Interviewer: This site on MraZ, a transcriptional regulator from Bacillota, mixes greasy side chains with charged groups and polar loops. How does a binder cover the grease without stranding polar groups away from water?

The target sequence is MFIGEHFHTIDSKGRIIVPSKFRDELGDSFIVTKGLDNCLFVYPQNEWKRFEEKLRTLPLTSRDARAFVRLFFSGATECSLDKQGRINLPANLRQHAKIDKEVVTIGVSTRVEIWSKEEWDRYNDSDELSYDAIAEKMVELGI

The starting minibinder is SNLTEKQLLPILRRYARRGSISHLVVFYVENEENPGIRKVTERVLAEAKDEEVKEVLRDLLKALD

Computed backbone of the complex, before any changes:
């Protein structure tokens, strides 16, 4: 289970450190894809396989839903930790998340999310409730 | 511990009203084992106005069958 926020930066080669608290559960390699907002979703291999199977078996007739599923899978890439606990984020993923320098990595129960600091602050300044944050609070409350 | 129907409903309703197809699909996959998801999805479908949203909600209900 992933919980917490971790602040760091991306280097000139597009590498970010993965918080040490997340590394054991993520494993040495894991899946990163475009998130639903301007962020990235990070899944352990086993969670990705379960999620992928469910998405592939949905009987979607909607053109937009099928397009989303196609883009979600085609945008996914496997990332591996280096000796220093970093991963290299491909340019297309950095562009989607609008990552420039400052990065926030958060735990959201079954997945990790990677945000630019600016997008994270903008997201938290919204009047709209974050549904992932609601789920995170419920886990903290033992619900 | 699963979200209650009272917690699920406003989330799904908001995604449906915004026309956020990707949020609907991912939210469903994350919550498909929740016993309240069918009832909440049916309620949101009944009030939905966007045809694409309705199509997706009907697809998601079929997946629960």
């Amino acid at each position: 289970m992933f919980i917490g926020e971790h602040f760091h930066t991306i280097d000139s080669k597009g590498r970010i450190i993965v918080p040490s608290k997340f590394r054991d559960e993520l494993g040495d390699s894991f899946i990163v894809t475009k998130g639903l907002d301007n962020c990235l979703f990070v899944y352990p291999q086993n969670e990705w396989k379960r999620f992928e199977e469910k998405l592939r078996t949905l009987p979607l007739t909607s053109r937009d839903a099928r397009a989303f599923v196609r883009l979600f899978f085609s945008g996914a890439t496997e990332c591996s930790l280096d000796k220093q606990g970093r991963i290299n984020l491909p340019a297309n993923l950095r562009q989607h998340a609008k990552i420039d320098k400052e990065v926030v990595t958060i735990g959201v129960s079954t997945r990790v999310e990677i945000w630019s600091k600016e997008e994270w602050d903008r997201y938290n300044d919204s009047d709209e409730l974050s549904y992932d944050a609601i789920a995170e609070k419920m886990v903290e409350l033992g619900i | 511990s699963n979200l209650t129907e009272k917690q699920l409903l406003p989330i799904l309703r908001r995604y449906a009203r915004r026309g956020s197809i990707s949020h609907l699909v991912v939210f469903y996959v994350e919550n498909e084992e929740n016993p309240g998801i069918r009832k909440v999805t049916e309620r949101v479908l009944a009030e939905a106005k966007d045809e694409e949203v309705k199509e997706v909600l009907r697809d998601l209900l079929k997946a629960l069958d």

Designer: Each swap tests a piece of that problem. The structures are models, and every effect on binding comes from a computed assessment of the interface, not from measurement. Each candidate is compared with the parent, the best design so far.

Interviewer: What about L to F at position 60 of the binder?

Designer: This helix 4 leucine rests against target L58. With phenylalanine, predicted affinity is higher, and the candidate becomes the parent. The ring still meets L58, but the pose shifts, and binder E52 and D59 lose hydrogen bonds to the backbone of target R63 and S62, respectively. Fuller hydrophobic coverage may outweigh those losses.

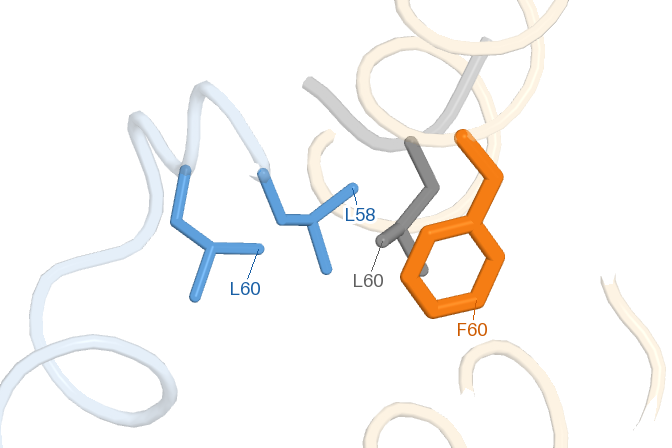
L to F at position 60 near target L58 and L60, with the old side chain gray, the new one orange and target residues blue. These views use one predicted model apiece and draw its polar contacts as dashes; the text goes by what most predictions agree on, which may be fewer bonds.

Interviewer: And H to W at position 23?

Designer: On helix 2, the histidine touches target L36 and hydrogen-bonds to D37. The candidate is predicted to bind worse, so histidine stays. Tryptophan keeps those contacts and reaches target F41, but the binder shifts, suggesting that the larger ring disturbs the fit.

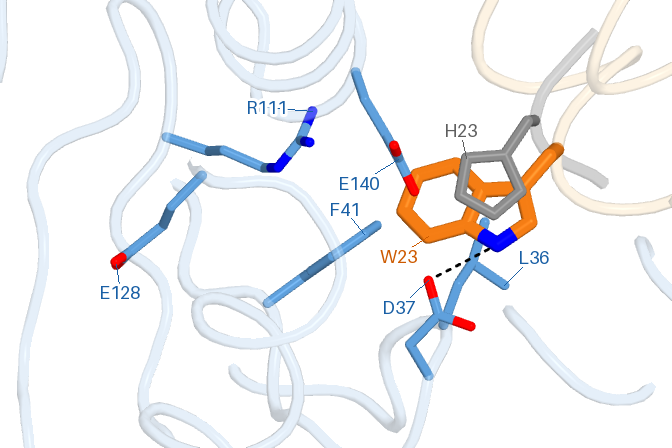
H to W at position 23, with target residues including L36, D37 and F41.

Interviewer: What does D to E at position 59 do?

Designer: The helix 4 aspartate lies along target P59, L60 and T61, hydrogen-bonding to the side chain and backbone of T61. The swap brings a predicted loss and is dropped. Glutamate touches only P59; its extra carbon probably puts the carboxylate out of register with the loop.

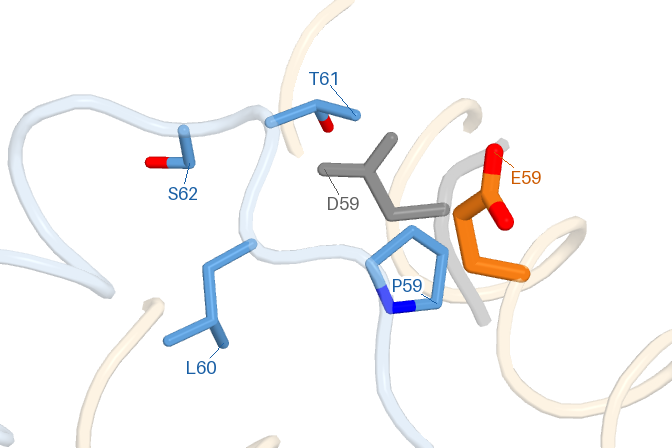
D to E at position 59, beside target P59, L60, T61 and S62.

Interviewer: How about E to Q at position 32?

Designer: This loop glutamate forms a salt bridge with target K54. Glutamine gives a predicted gain and is carried forward. It still leans on K54 and now hydrogen-bonds to its backbone, while binder A63 picks up target L58. An amide can donate to a backbone carbonyl, which may be worth more here than the charge pair.

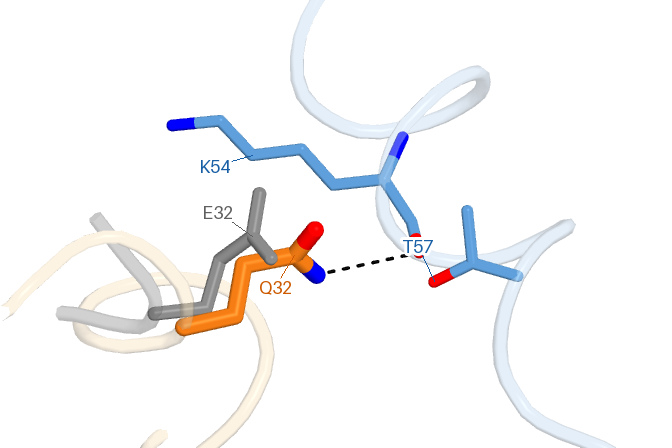
E to Q at position 32, near target K54 and T57.

Interviewer: And E to I at position 55?

Designer: The helix 4 glutamate contacts target T61 and S62, with a hydrogen bond to T61. This candidate is predicted to bind better and becomes the parent. Isoleucine touches the same residues without that bond, and binder K62 leaves target P59. Plausibly, covering this spot is easier when no charge has to shed its water.

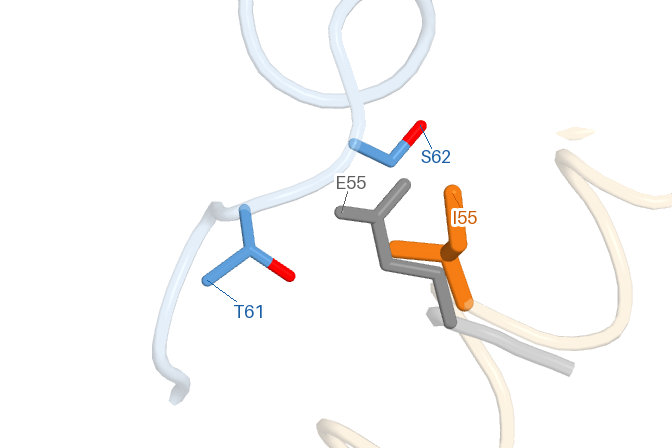
E to I at position 55, beside target T61 and S62.

Interviewer: What happens with H to D at position 23?

Designer: The parent's histidine meets target L36 and bonds to D37. Predicted affinity is far lower, so the parent stands. Aspartate keeps L36 but replaces the bond with likely repulsion from D37. Among other changes, binder F60 and A63 lose target L58, and Q32 loses its backbone bond.

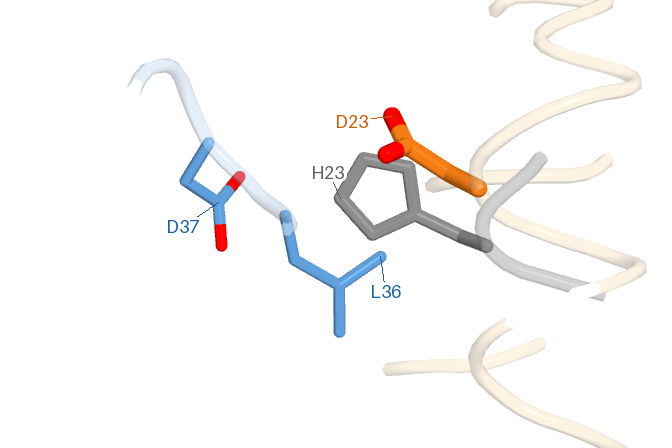
H to D at position 23, near target L36 and D37.

Interviewer: And R to E at position 14?

Designer: This helix 1 arginine lies against target E128 and L129. Predicted binding is about the same, and arginine stays. Glutamate meets target Y131 instead, and binder P10 gains target M138, so the contacts may simply trade off.

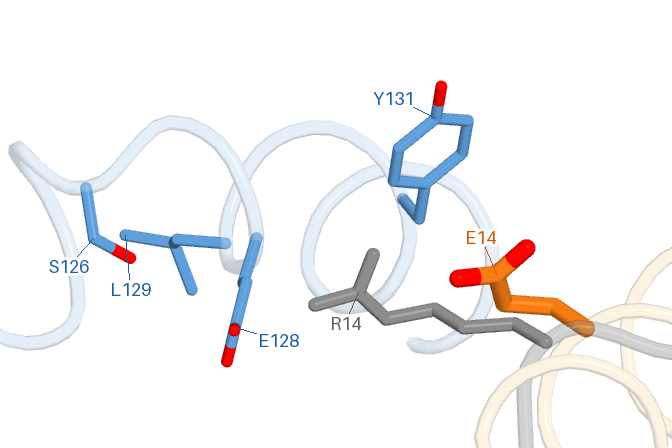
R to E at position 14, with target S126, E128, L129 and Y131.

Interviewer: What of A to R at position 63?

Designer: The helix 4 alanine touches target L58. Arginine is predicted to bind worse and is set aside. It contacts target T57, L58 and P59 and hydrogen-bonds to T57, yet binder Y28 loses L58. That loss, or the cost of ordering a long side chain, may exceed the gains.

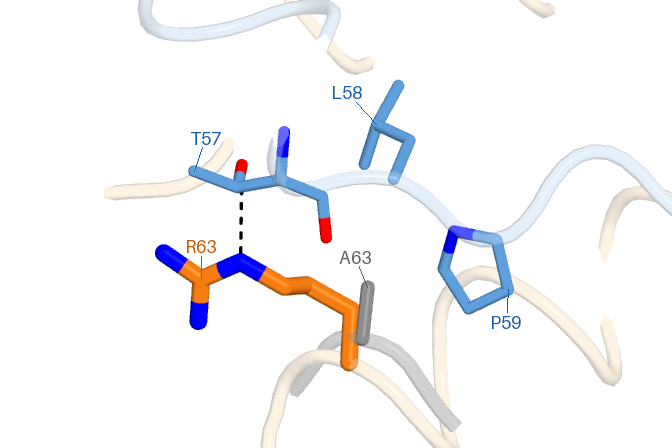
A to R at position 63, beside target T57, L58 and P59.

Interviewer: How does K to M at position 6 fare?

Designer: This helix 1 lysine only grazes target L141. Predicted affinity is essentially unchanged, so lysine remains. Methionine is just as peripheral, probably burying too little to matter.

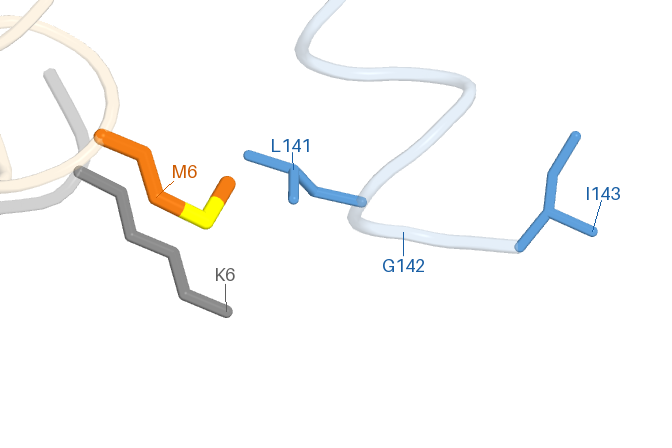
K to M at position 6, near target L141, G142 and I143.

Interviewer: And R to Y at position 18?

Designer: From helix 1, the arginine makes a salt bridge with target E128. The result is a predicted loss, and the parent is retained. Tyrosine merely brushes E128, so the missing charge pair is the likely cause.

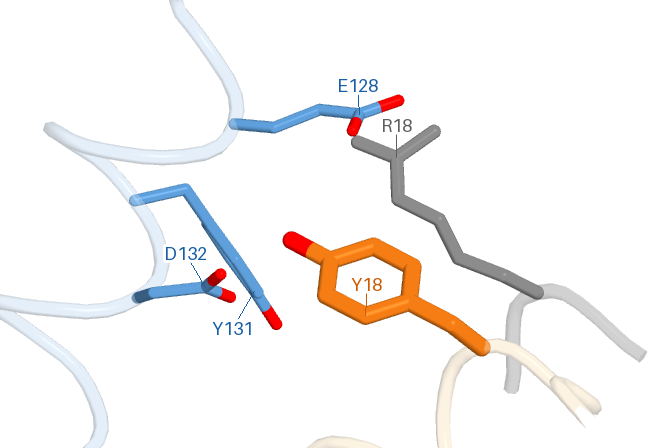
R to Y at position 18, with target E128, Y131 and D132.

Interviewer: What about H to F at position 23?

Designer: Histidine again starts against target L36, bonded to D37. The candidate is predicted to bind far worse and is discarded. Phenylalanine keeps L36 but cannot bond to D37. That bond seems important: aspartate also loses it at great cost, whereas tryptophan keeps it and suffers less.

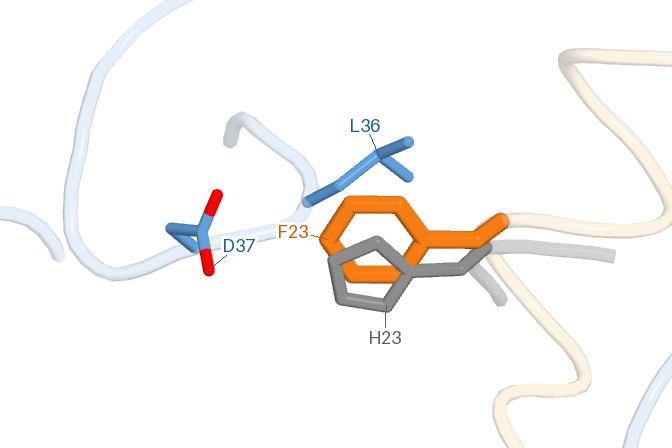
H to F at position 23, beside target L36 and D37.

Interviewer: And K to Q at position 6?

Designer: The lysine has only its glancing contact with target L141. Predicted binding hardly moves, and the swap is not kept. Glutamine settles against target I143, but a contact at the tip of the chain apparently adds little.

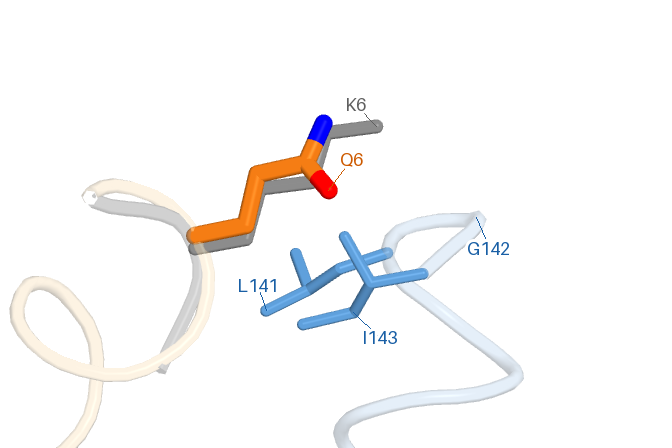
K to Q at position 6, near target L141, G142 and I143.

Interviewer: What follows from S to G at position 22?

Designer: This helix 2 serine sits against target F68. There is no clear predicted gain or loss, so serine stays. Glycine only skims target L36 and F68, while binder E52 gains a bond to the backbone of target D64. The serine side chain seems dispensable.

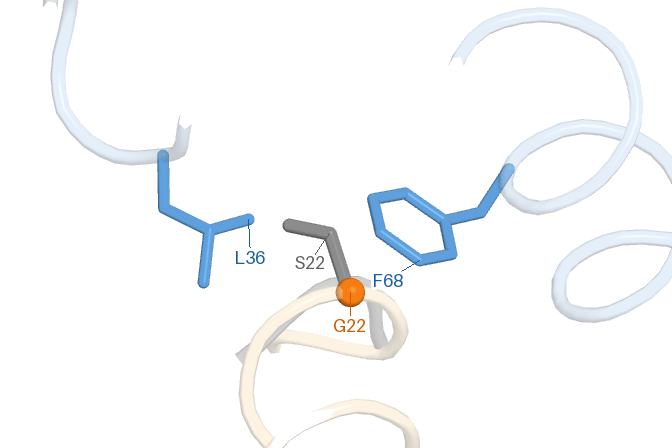
S to G at position 22, with target L36 and F68.

Interviewer: And R to H at position 14?

Designer: Arginine contacts target E128 and L129. Predicted affinity holds about level, leaving the parent in place. Histidine scarcely reaches E128, while binder I11 gains target Y131. Together with the glutamate result, this suggests a tolerant position.

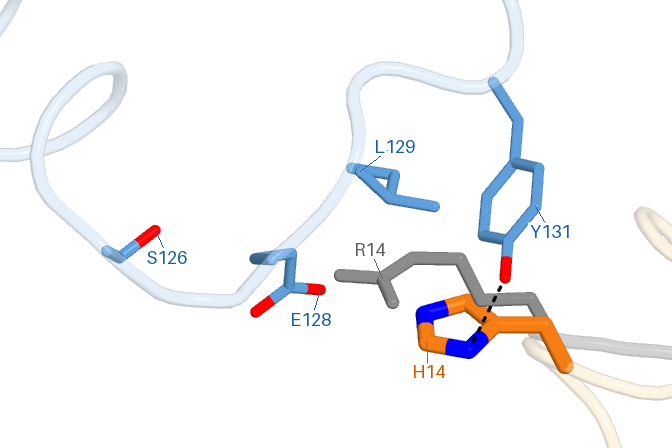
R to H at position 14, near target S126, E128, L129 and Y131.

Interviewer: How about D to W at position 59?

Designer: In this parent, aspartate touches target P59 and T61 and keeps its hydrogen bonds to T61. The predicted loss is large, and the swap is rejected. The candidate cannot be placed reliably, so its contacts are unknown. A bulky ring probably cannot replace the carboxylate against this loop.

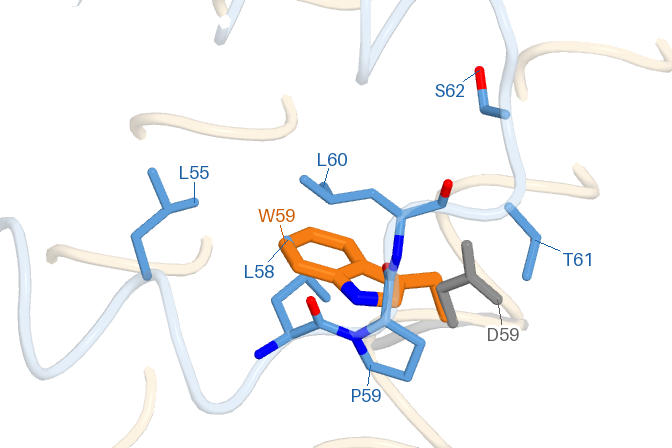
D to W at position 59, overlaid on the parent's pose, with target L55 and L58 through S62.

Interviewer: And D to Y at position 59?

Designer: That replaces the same aspartate against target P59 and T61. Predicted affinity is much lower, so aspartate stays. Again, no trustworthy arrangement emerges. Since even glutamate falls short, both length and hydrogen bonding appear to matter.

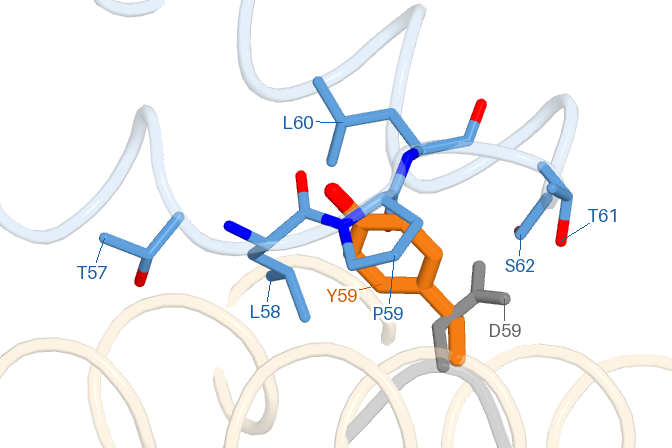
D to Y at position 59, overlaid on the parent's pose, with target T57 through S62.

Interviewer: Which design comes out best overall?

Designer: The one combining L to F at position 60, E to Q at position 32 and E to I at position 55. It is predicted to bind far better than the start, with a confidently modelled interface.

Its sequence is SNLTEKQLLPILRRYARRGSISHLVVFYVENQENPGIRKVTERVLAEAKDEEVKIVLRDFLKALD

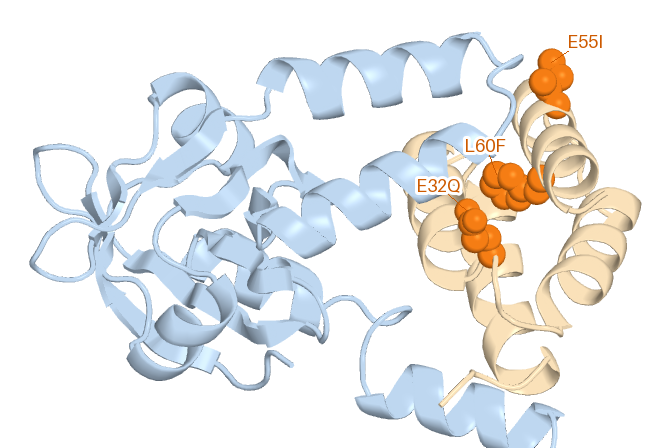
The whole final complex, with the target pale blue, the binder pale orange and side chains that differ from the start as orange spheres.

Interviewer: So what does this target want from a binder?

Designer: In the models, binder I21, V25, V26, Y28 and V29 on helix 2 cover a hydrophobic surface including target L36, F51, L55, L58, A65 and F68, though no swap tests them. Around that core, the predictions favor phenylalanine at binder position 60 against target L58, isoleucine at 55 over T61 and S62, and a small residue at 63. For polar contacts, they favor histidine at 23 for target D37, short aspartate at 59 for T61, a neutral amide at 32 for the K54 backbone, and arginine at 18 for E128.

Binder positions 6, 14 and 22 tolerate the swaps tried. The predictions disfavor an acid or a larger ring at 23, longer or aromatic side chains at 59, arginine at 63, and giving up the salt bridge at 18.